Client: The target is acyl carrier protein from Campylobacter, which carries growing chains during fatty acid synthesis.

Target sequence: MDLIQKFFDNIGRSDIDKNSKNLLSDGIIDSMDIVSLVAEIEKYYNKPLKSDFIKAEYFENFNTIQQMIMENIK

Starting minibinder, 82 residues: SEAWRRRVERLKAPQRRLRELRPILLRTGDVADARRLAIAYQVEREHIEAARDDDEAYFEALRVIRSWVEEAAALYEEALRQ

In silico complex, binder last:
């Protein structure tokens, strides 16, 4: 199972999958989804995400979310 | 437009969450939740500002999110002081 899919499943958004695009741009997710998603990511990596790498452009699809995570854990 | 009116309505859930969390976060000092809330509102504001629309509902959405960004930032700063 894709790790990003696991995060969305854990926050109750199993309707979102690897083919979903324009998540924030089209209003598919909102700020509460972002709060939950960041919490799941921080729980998984056991560390806070750096705010400099948490930007609106990253919350559009699985690839951009993965990129945000990779930039944060470098 | 109707899309922007729907966006304003969707902001009510984050607004309610902020109001519910404030006394809890201040009592417990849970800085992590306060931080995530502040970040999430900053992200939503960025998104709304990027649209650069010119209708009345858009300007209301912009006004609302800017207010919540300020309130969430203040909550985070207060949580840090605990």
């Amino acid at each position: 199972m894709d790790l990003i899919q696991k995060f969305f499943d854990n926050i109750g958004r199993s309707d979102i999958d690897k083919n979903s695009k324009n998540l924030l741009s089209d209003g598919i997710i909102d700020s509460m989804d972002i709060v939950s998603l960041v919490a799941e990511i921080e729980k998984y990596y056991n560390k806070p995400l750096k705010s400099d790498f948490i930007k609106a452009e990253y919350f559009e699809n699985f690839n951009t979310i993965q990129q945000m995570i990779m930039e944060n854990i470098k | 437009s109707e899309a922007w009116r729907r966006r304003v309505e969707r902001l009510k859930a984050p607004q309610r969450r902020l109001r519910e969390l404030r006394p809890i976060l201040l009592r417990t000092g849970d800085v992590a939740d306060a931080r995530r809330l502040a970040i999430a509102y900053q992200v939503e504001r960025e998104h709304i500002e990027a649209a650069r629309d010119d209708d009345e509902a858009y300007f209301e959405a912009l006004r609302v999110i800017r207010s919540w960004v300020e309130e969430a930032a203040a909550l985070y700063e207060e949580a840090l002081r605990q």

Where does the binder sit?

Consultant: Its helix 2 lies across a hydrophobic target patch including I34, V38 and I54, bordered by the target's S31 and acidic E42. Helix 1 reaches target G27 and M32. The structures and effects on binding all come from computation rather than experiment.

Client: The first trial is A40G, in binder helix 2. What happens?

Consultant: The swap is predicted to be neutral, so the start remains the incumbent, our best design so far. Alanine rests against target S31 and I34, whereas glycine only grazes those and V35. The methyl group appears dispensable.

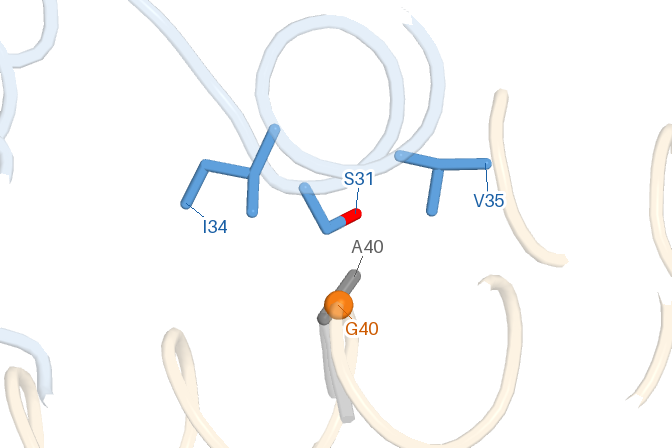
A40G beside target S31, I34 and V35, with the old side chain gray, the new one orange and target residues blue. These views use one predicted model apiece and draw its polar contacts as dashes; the text counts only contacts that most of the models share.

Client: What about H47A, farther along helix 2?

Consultant: Predicted affinity is much higher, and this becomes the incumbent. Histidine hydrogen-bonds to the target's L24 backbone and touches L24 and S25; alanine keeps only the packing against L24. Meanwhile, binder R7 gains contacts with target S25 and G27, and binder R10 forms a salt bridge with target D30. Removing bulk may let the binder settle better.

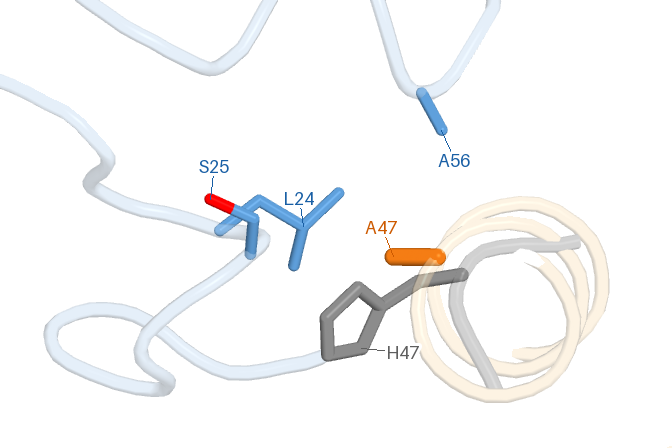
H47A with target L24, S25 and A56.

Client: And R35L, also in helix 2?

Consultant: Computed binding goes down sharply, so R35 stays. Arginine forms a salt bridge with target E42 and a hydrogen bond to the target's L49 backbone. With leucine, the binder cannot be placed reliably. A hydrophobic side chain may suit this charged edge poorly.

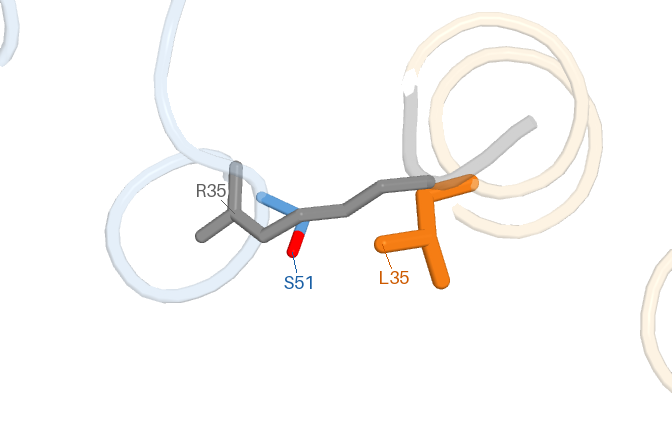
R35L with target S51, the old binder overlaid on the new pose.

Client: How does E46G fare, in the same helix?

Consultant: It is predicted to bind more weakly and is dropped. Glutamate hydrogen-bonds to the backbone of target A56, which glycine hardly reaches. The lost bond could be responsible, as could glycine's tendency to loosen helices.

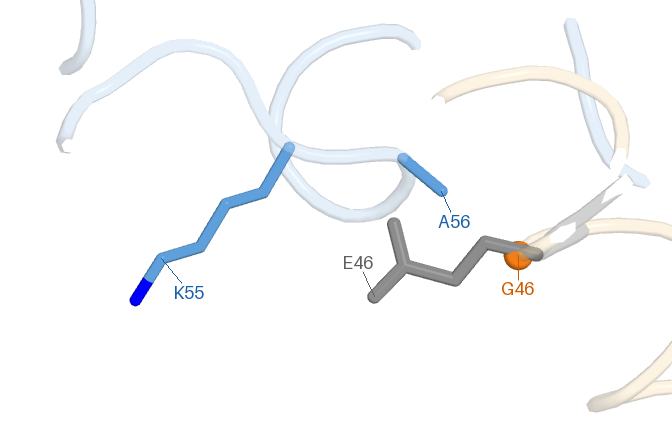
E46G with target K55 and A56.

Client: Suppose R35L comes together with E44Y in helix 2?

Consultant: The pair is predicted to be strongly deleterious, and the incumbent stands. Binder E44 lies against target D30 and hydrogen-bonds to both the backbone and side chain of target S31, while R35 holds target E42 and L49. The variant has no trustworthy placement to compare. Since R35L alone does similar damage, tyrosine's share is unknown.

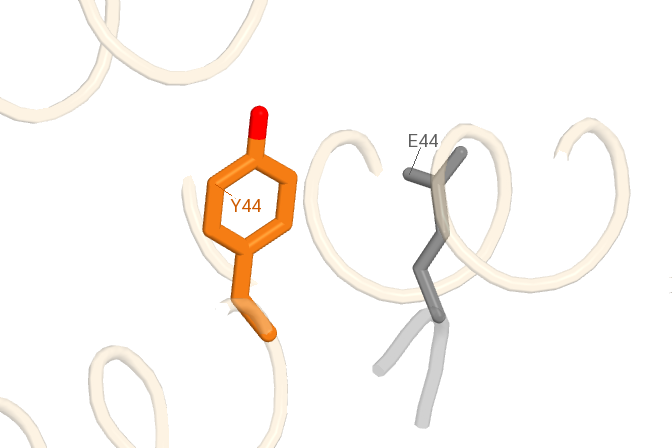
E44Y, the old binder overlaid on the new pose, with no target residue close enough to draw.

Client: What does R7F do in helix 1?

Consultant: Predicted affinity decreases, so R7 is kept. Arginine hydrogen-bonds to the target backbone at L24 and S25 and leans on G27. Phenylalanine makes no lasting contact, plausibly because its ring cannot donate hydrogen bonds to backbone carbonyls.

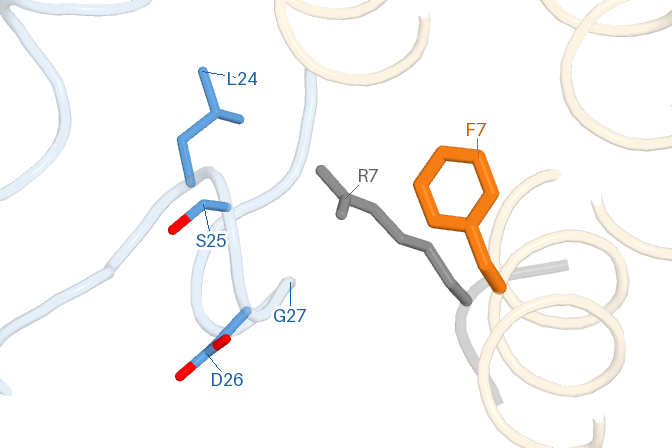
R7F with target L24, S25, D26 and G27.

Client: Next is P14N in helix 1, with Y41F in helix 2.

Consultant: Computed binding goes up, and both swaps enter the incumbent. Asparagine keeps proline's contact with target M32 and adds a hydrogen bond to target D30. Phenylalanine sits against target S31 as tyrosine does, and binder L37 now meets M32 too. The new bond, or a more regular helix without proline, may help, but neither swap is tested alone.

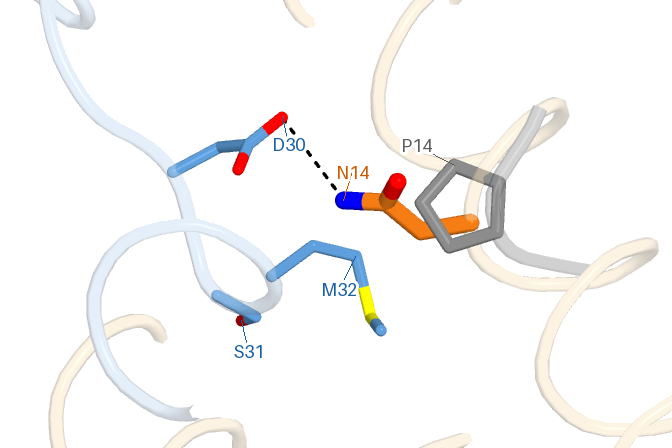
P14N with target D30, S31 and M32.

Client: And Q42R, in helix 2?

Consultant: This variant is predicted to bind more tightly and takes over as incumbent. Glutamine has no consistent partner, while arginine hydrogen-bonds to the target's S51 and I54 backbones and the S51 side chain. Its length and hydrogen-bond donors seem well matched to these oxygens.

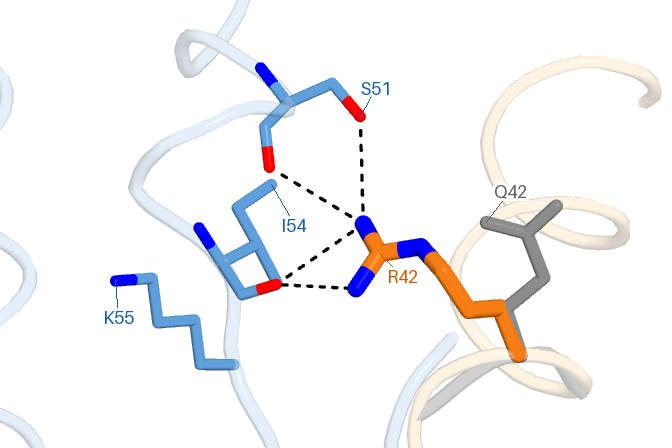
Q42R with target S51, I54 and K55.

Client: What if that position becomes leucine, R42L?

Consultant: Predicted affinity is lower, so arginine stays. Leucine loses the hydrogen bonds to target S51 and I54 and finds no stable contact, although binder E46 gains packing against target A56. This suggests the position contributes through polar bonding.

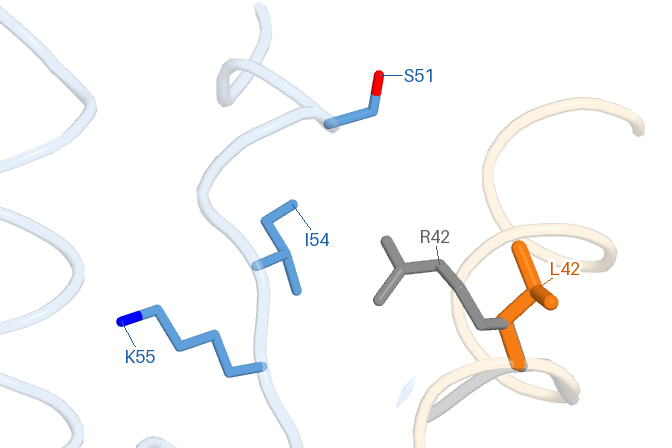
R42L with target S51, I54 and K55.

Client: How about A40Y with R42N, both in helix 2?

Consultant: Computed binding goes down steeply, and neither is kept. Alanine touches target S31, I34 and V35, with a backbone hydrogen bond to S31; tyrosine instead meets I34, V35, V38 and I54. Binder R36 loses target V38, and binder V43 loses I34, hinting that the ring wedges the surfaces apart. Asparagine also forfeits arginine's hydrogen bonds, so the blame cannot be divided.

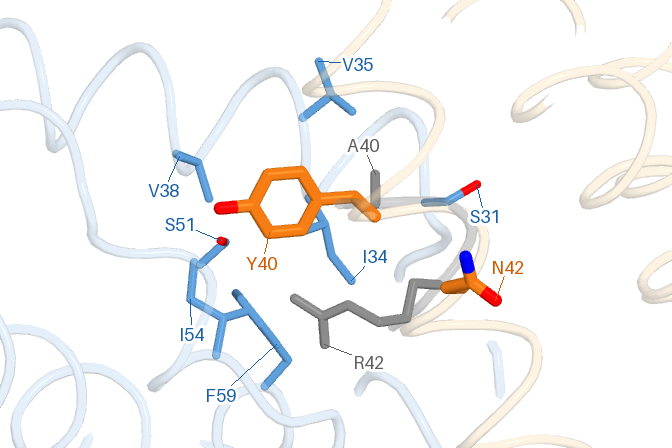
A40Y and R42N with target S31, I34, V35, V38, S51, I54 and F59.

Client: What comes of D33Q, earlier in helix 2?

Consultant: Predicted affinity is about the same, and the incumbent holds. Aspartate has no regular target contact and glutamine only brushes target V35, so the position seems peripheral.

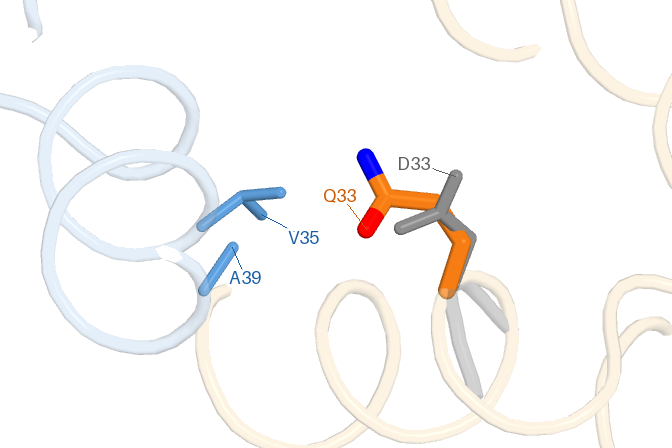
D33Q with target V35 and A39.

Client: And R16E in helix 1, with F59R in the binder's helix 3?

Consultant: Together they are predicted to be neutral and are not adopted. Neither position engages the target before or after. Binder R17 loses its packing against target M32, at no apparent cost.

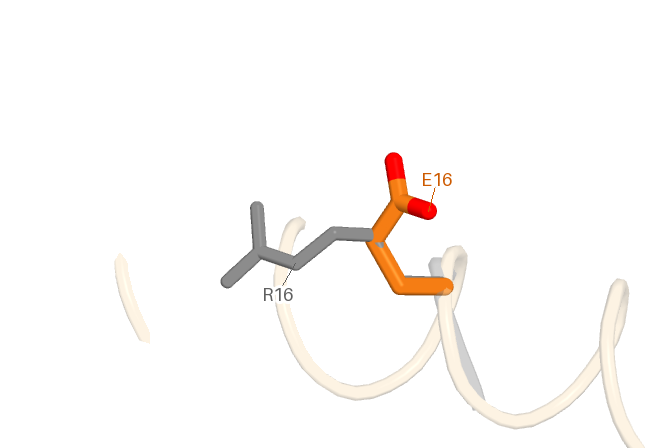
R16E, with no target residue close enough to draw.

Client: What about W68T, in helix 3?

Consultant: It is predicted to be beneficial and joins the incumbent. The contacts do not explain why: neither tryptophan nor threonine has a steady target partner, and binder R17 loses its packing against target M32. A shift in the helical bundle is conceivable, but speculative.

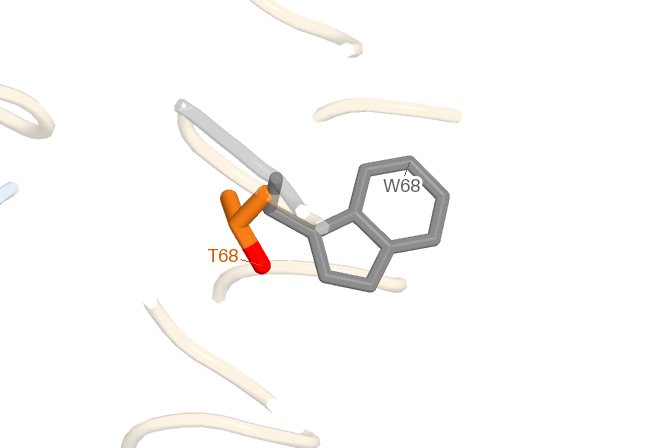
W68T, with no target residue near enough to show.

Client: Back in helix 2, how does L37R do?

Consultant: Computed binding is essentially unchanged, so leucine stays. It touches target M32 and V35, whereas arginine keeps only V35. Arginine's hydrocarbon stem may partly stand in for leucine.

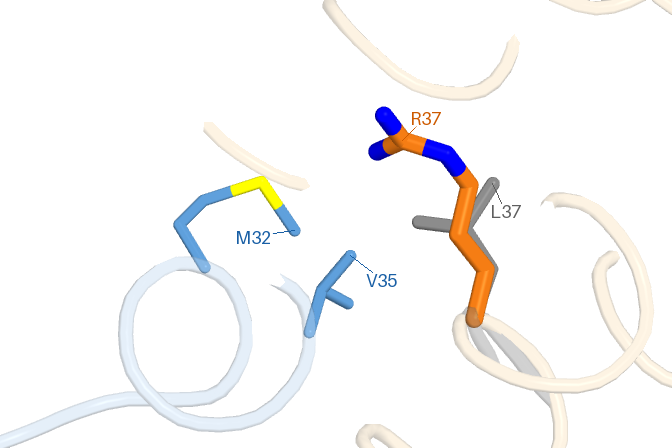
L37R with target M32 and V35.

Client: And the charge reversal R17D, in helix 1?

Consultant: It is predicted to be neutral, leaving the incumbent in place. Both side chains merely skim target M32, so charge here probably matters little.

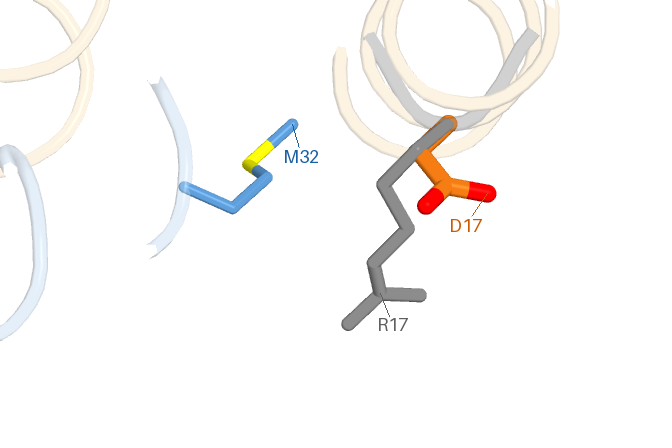
R17D with target M32.

Client: What happens with R35K and L37F together in helix 2?

Consultant: Predicted affinity hardly moves, and neither is carried forward. Phenylalanine preserves leucine's contacts with target M32 and V35. Lysine loses arginine's links to target E42 and L49, and binder R42 loses its bond to the target's S51 side chain. Those links thus seem dispensable here. Lysine may be tolerated better than leucine because it stays positive, though phenylalanine could be compensating.

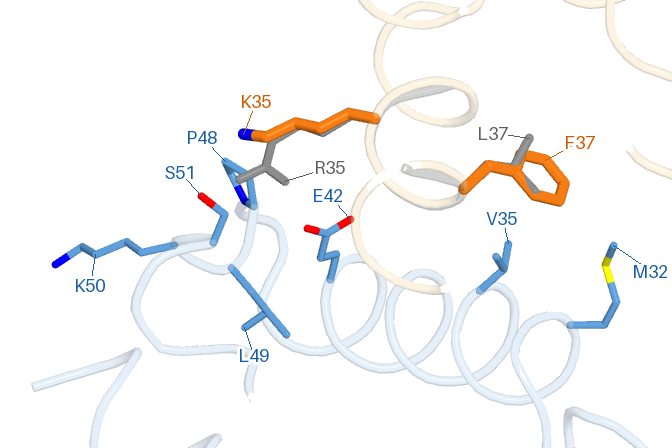
L37F and R35K with target M32, V35, E42 and P48 through S51.

Client: How about A47S, in helix 2?

Consultant: Computed binding stays level, and alanine remains. Serine nestles against target L24 just as alanine does, though binder R7 loses its bond to the target's S25 backbone. That fits a preference for small residues here.

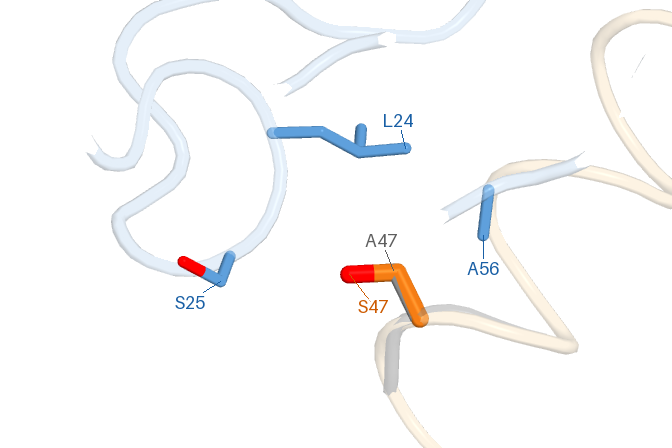
A47S with target L24, S25 and A56.

Client: And E44T, in the same helix?

Consultant: The swap is predicted to be neutral, so the incumbent is retained. Threonine still hydrogen-bonds to the target's S31 side chain but gives up glutamate's contacts with D30 and the S31 backbone. Binder R7, N14 and A40 also shed contacts, while binder R10 and R17 gain packing against target D30 and M32, respectively. The changes may offset each other.

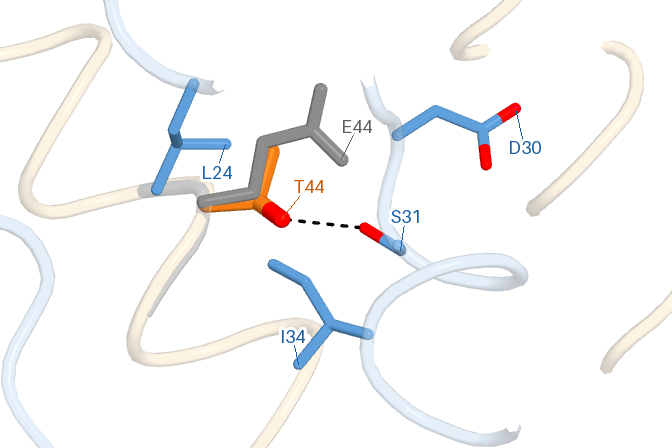
E44T with target L24, D30, S31 and I34.

Client: Which design comes out best overall?

Consultant: The one carrying P14N, Y41F, Q42R, H47A and W68T. Its predicted affinity is much higher than the start's, and its interface is modelled with confidence.

Final sequence: SEAWRRRVERLKANQRRLRELRPILLRTGDVADARRLAIAFRVEREAIEAARDDDEAYFEALRVIRSTVEEAAALYEEALRQ

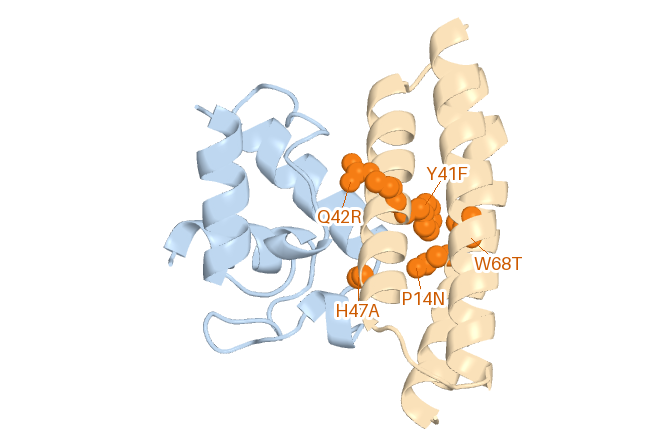
The final complex, with the target pale blue, the binder pale orange and side chains that differ from the start as orange spheres.

Client: So what does this target want from a binder?

Consultant: The predictions favor a helix with a compact hydrophobic face. Binder L37, I39, A40 and V43 cover the target's M32, I34, V35, I54 and F59, although I39 and V43 are never varied. Binder position 47 does best small, as alanine or serine, and position 40 accepts alanine or glycine.

Around that face, they favor polar side chains that reach the target's backbone: arginine at binder positions 7 and 42, and glutamate at 46. Glutamate or threonine at 44 can bond to target S31, and positive residues at binder 35 and 36 suit the edge near target E42. Binder N14 and F41 are supported only as a pair, and T68 without a structural explanation.

They disfavor histidine at binder position 47, glycine at 46, tyrosine at 40 combined with asparagine at 42, and hydrophobic replacements for the arginines at 7, 42 and especially 35.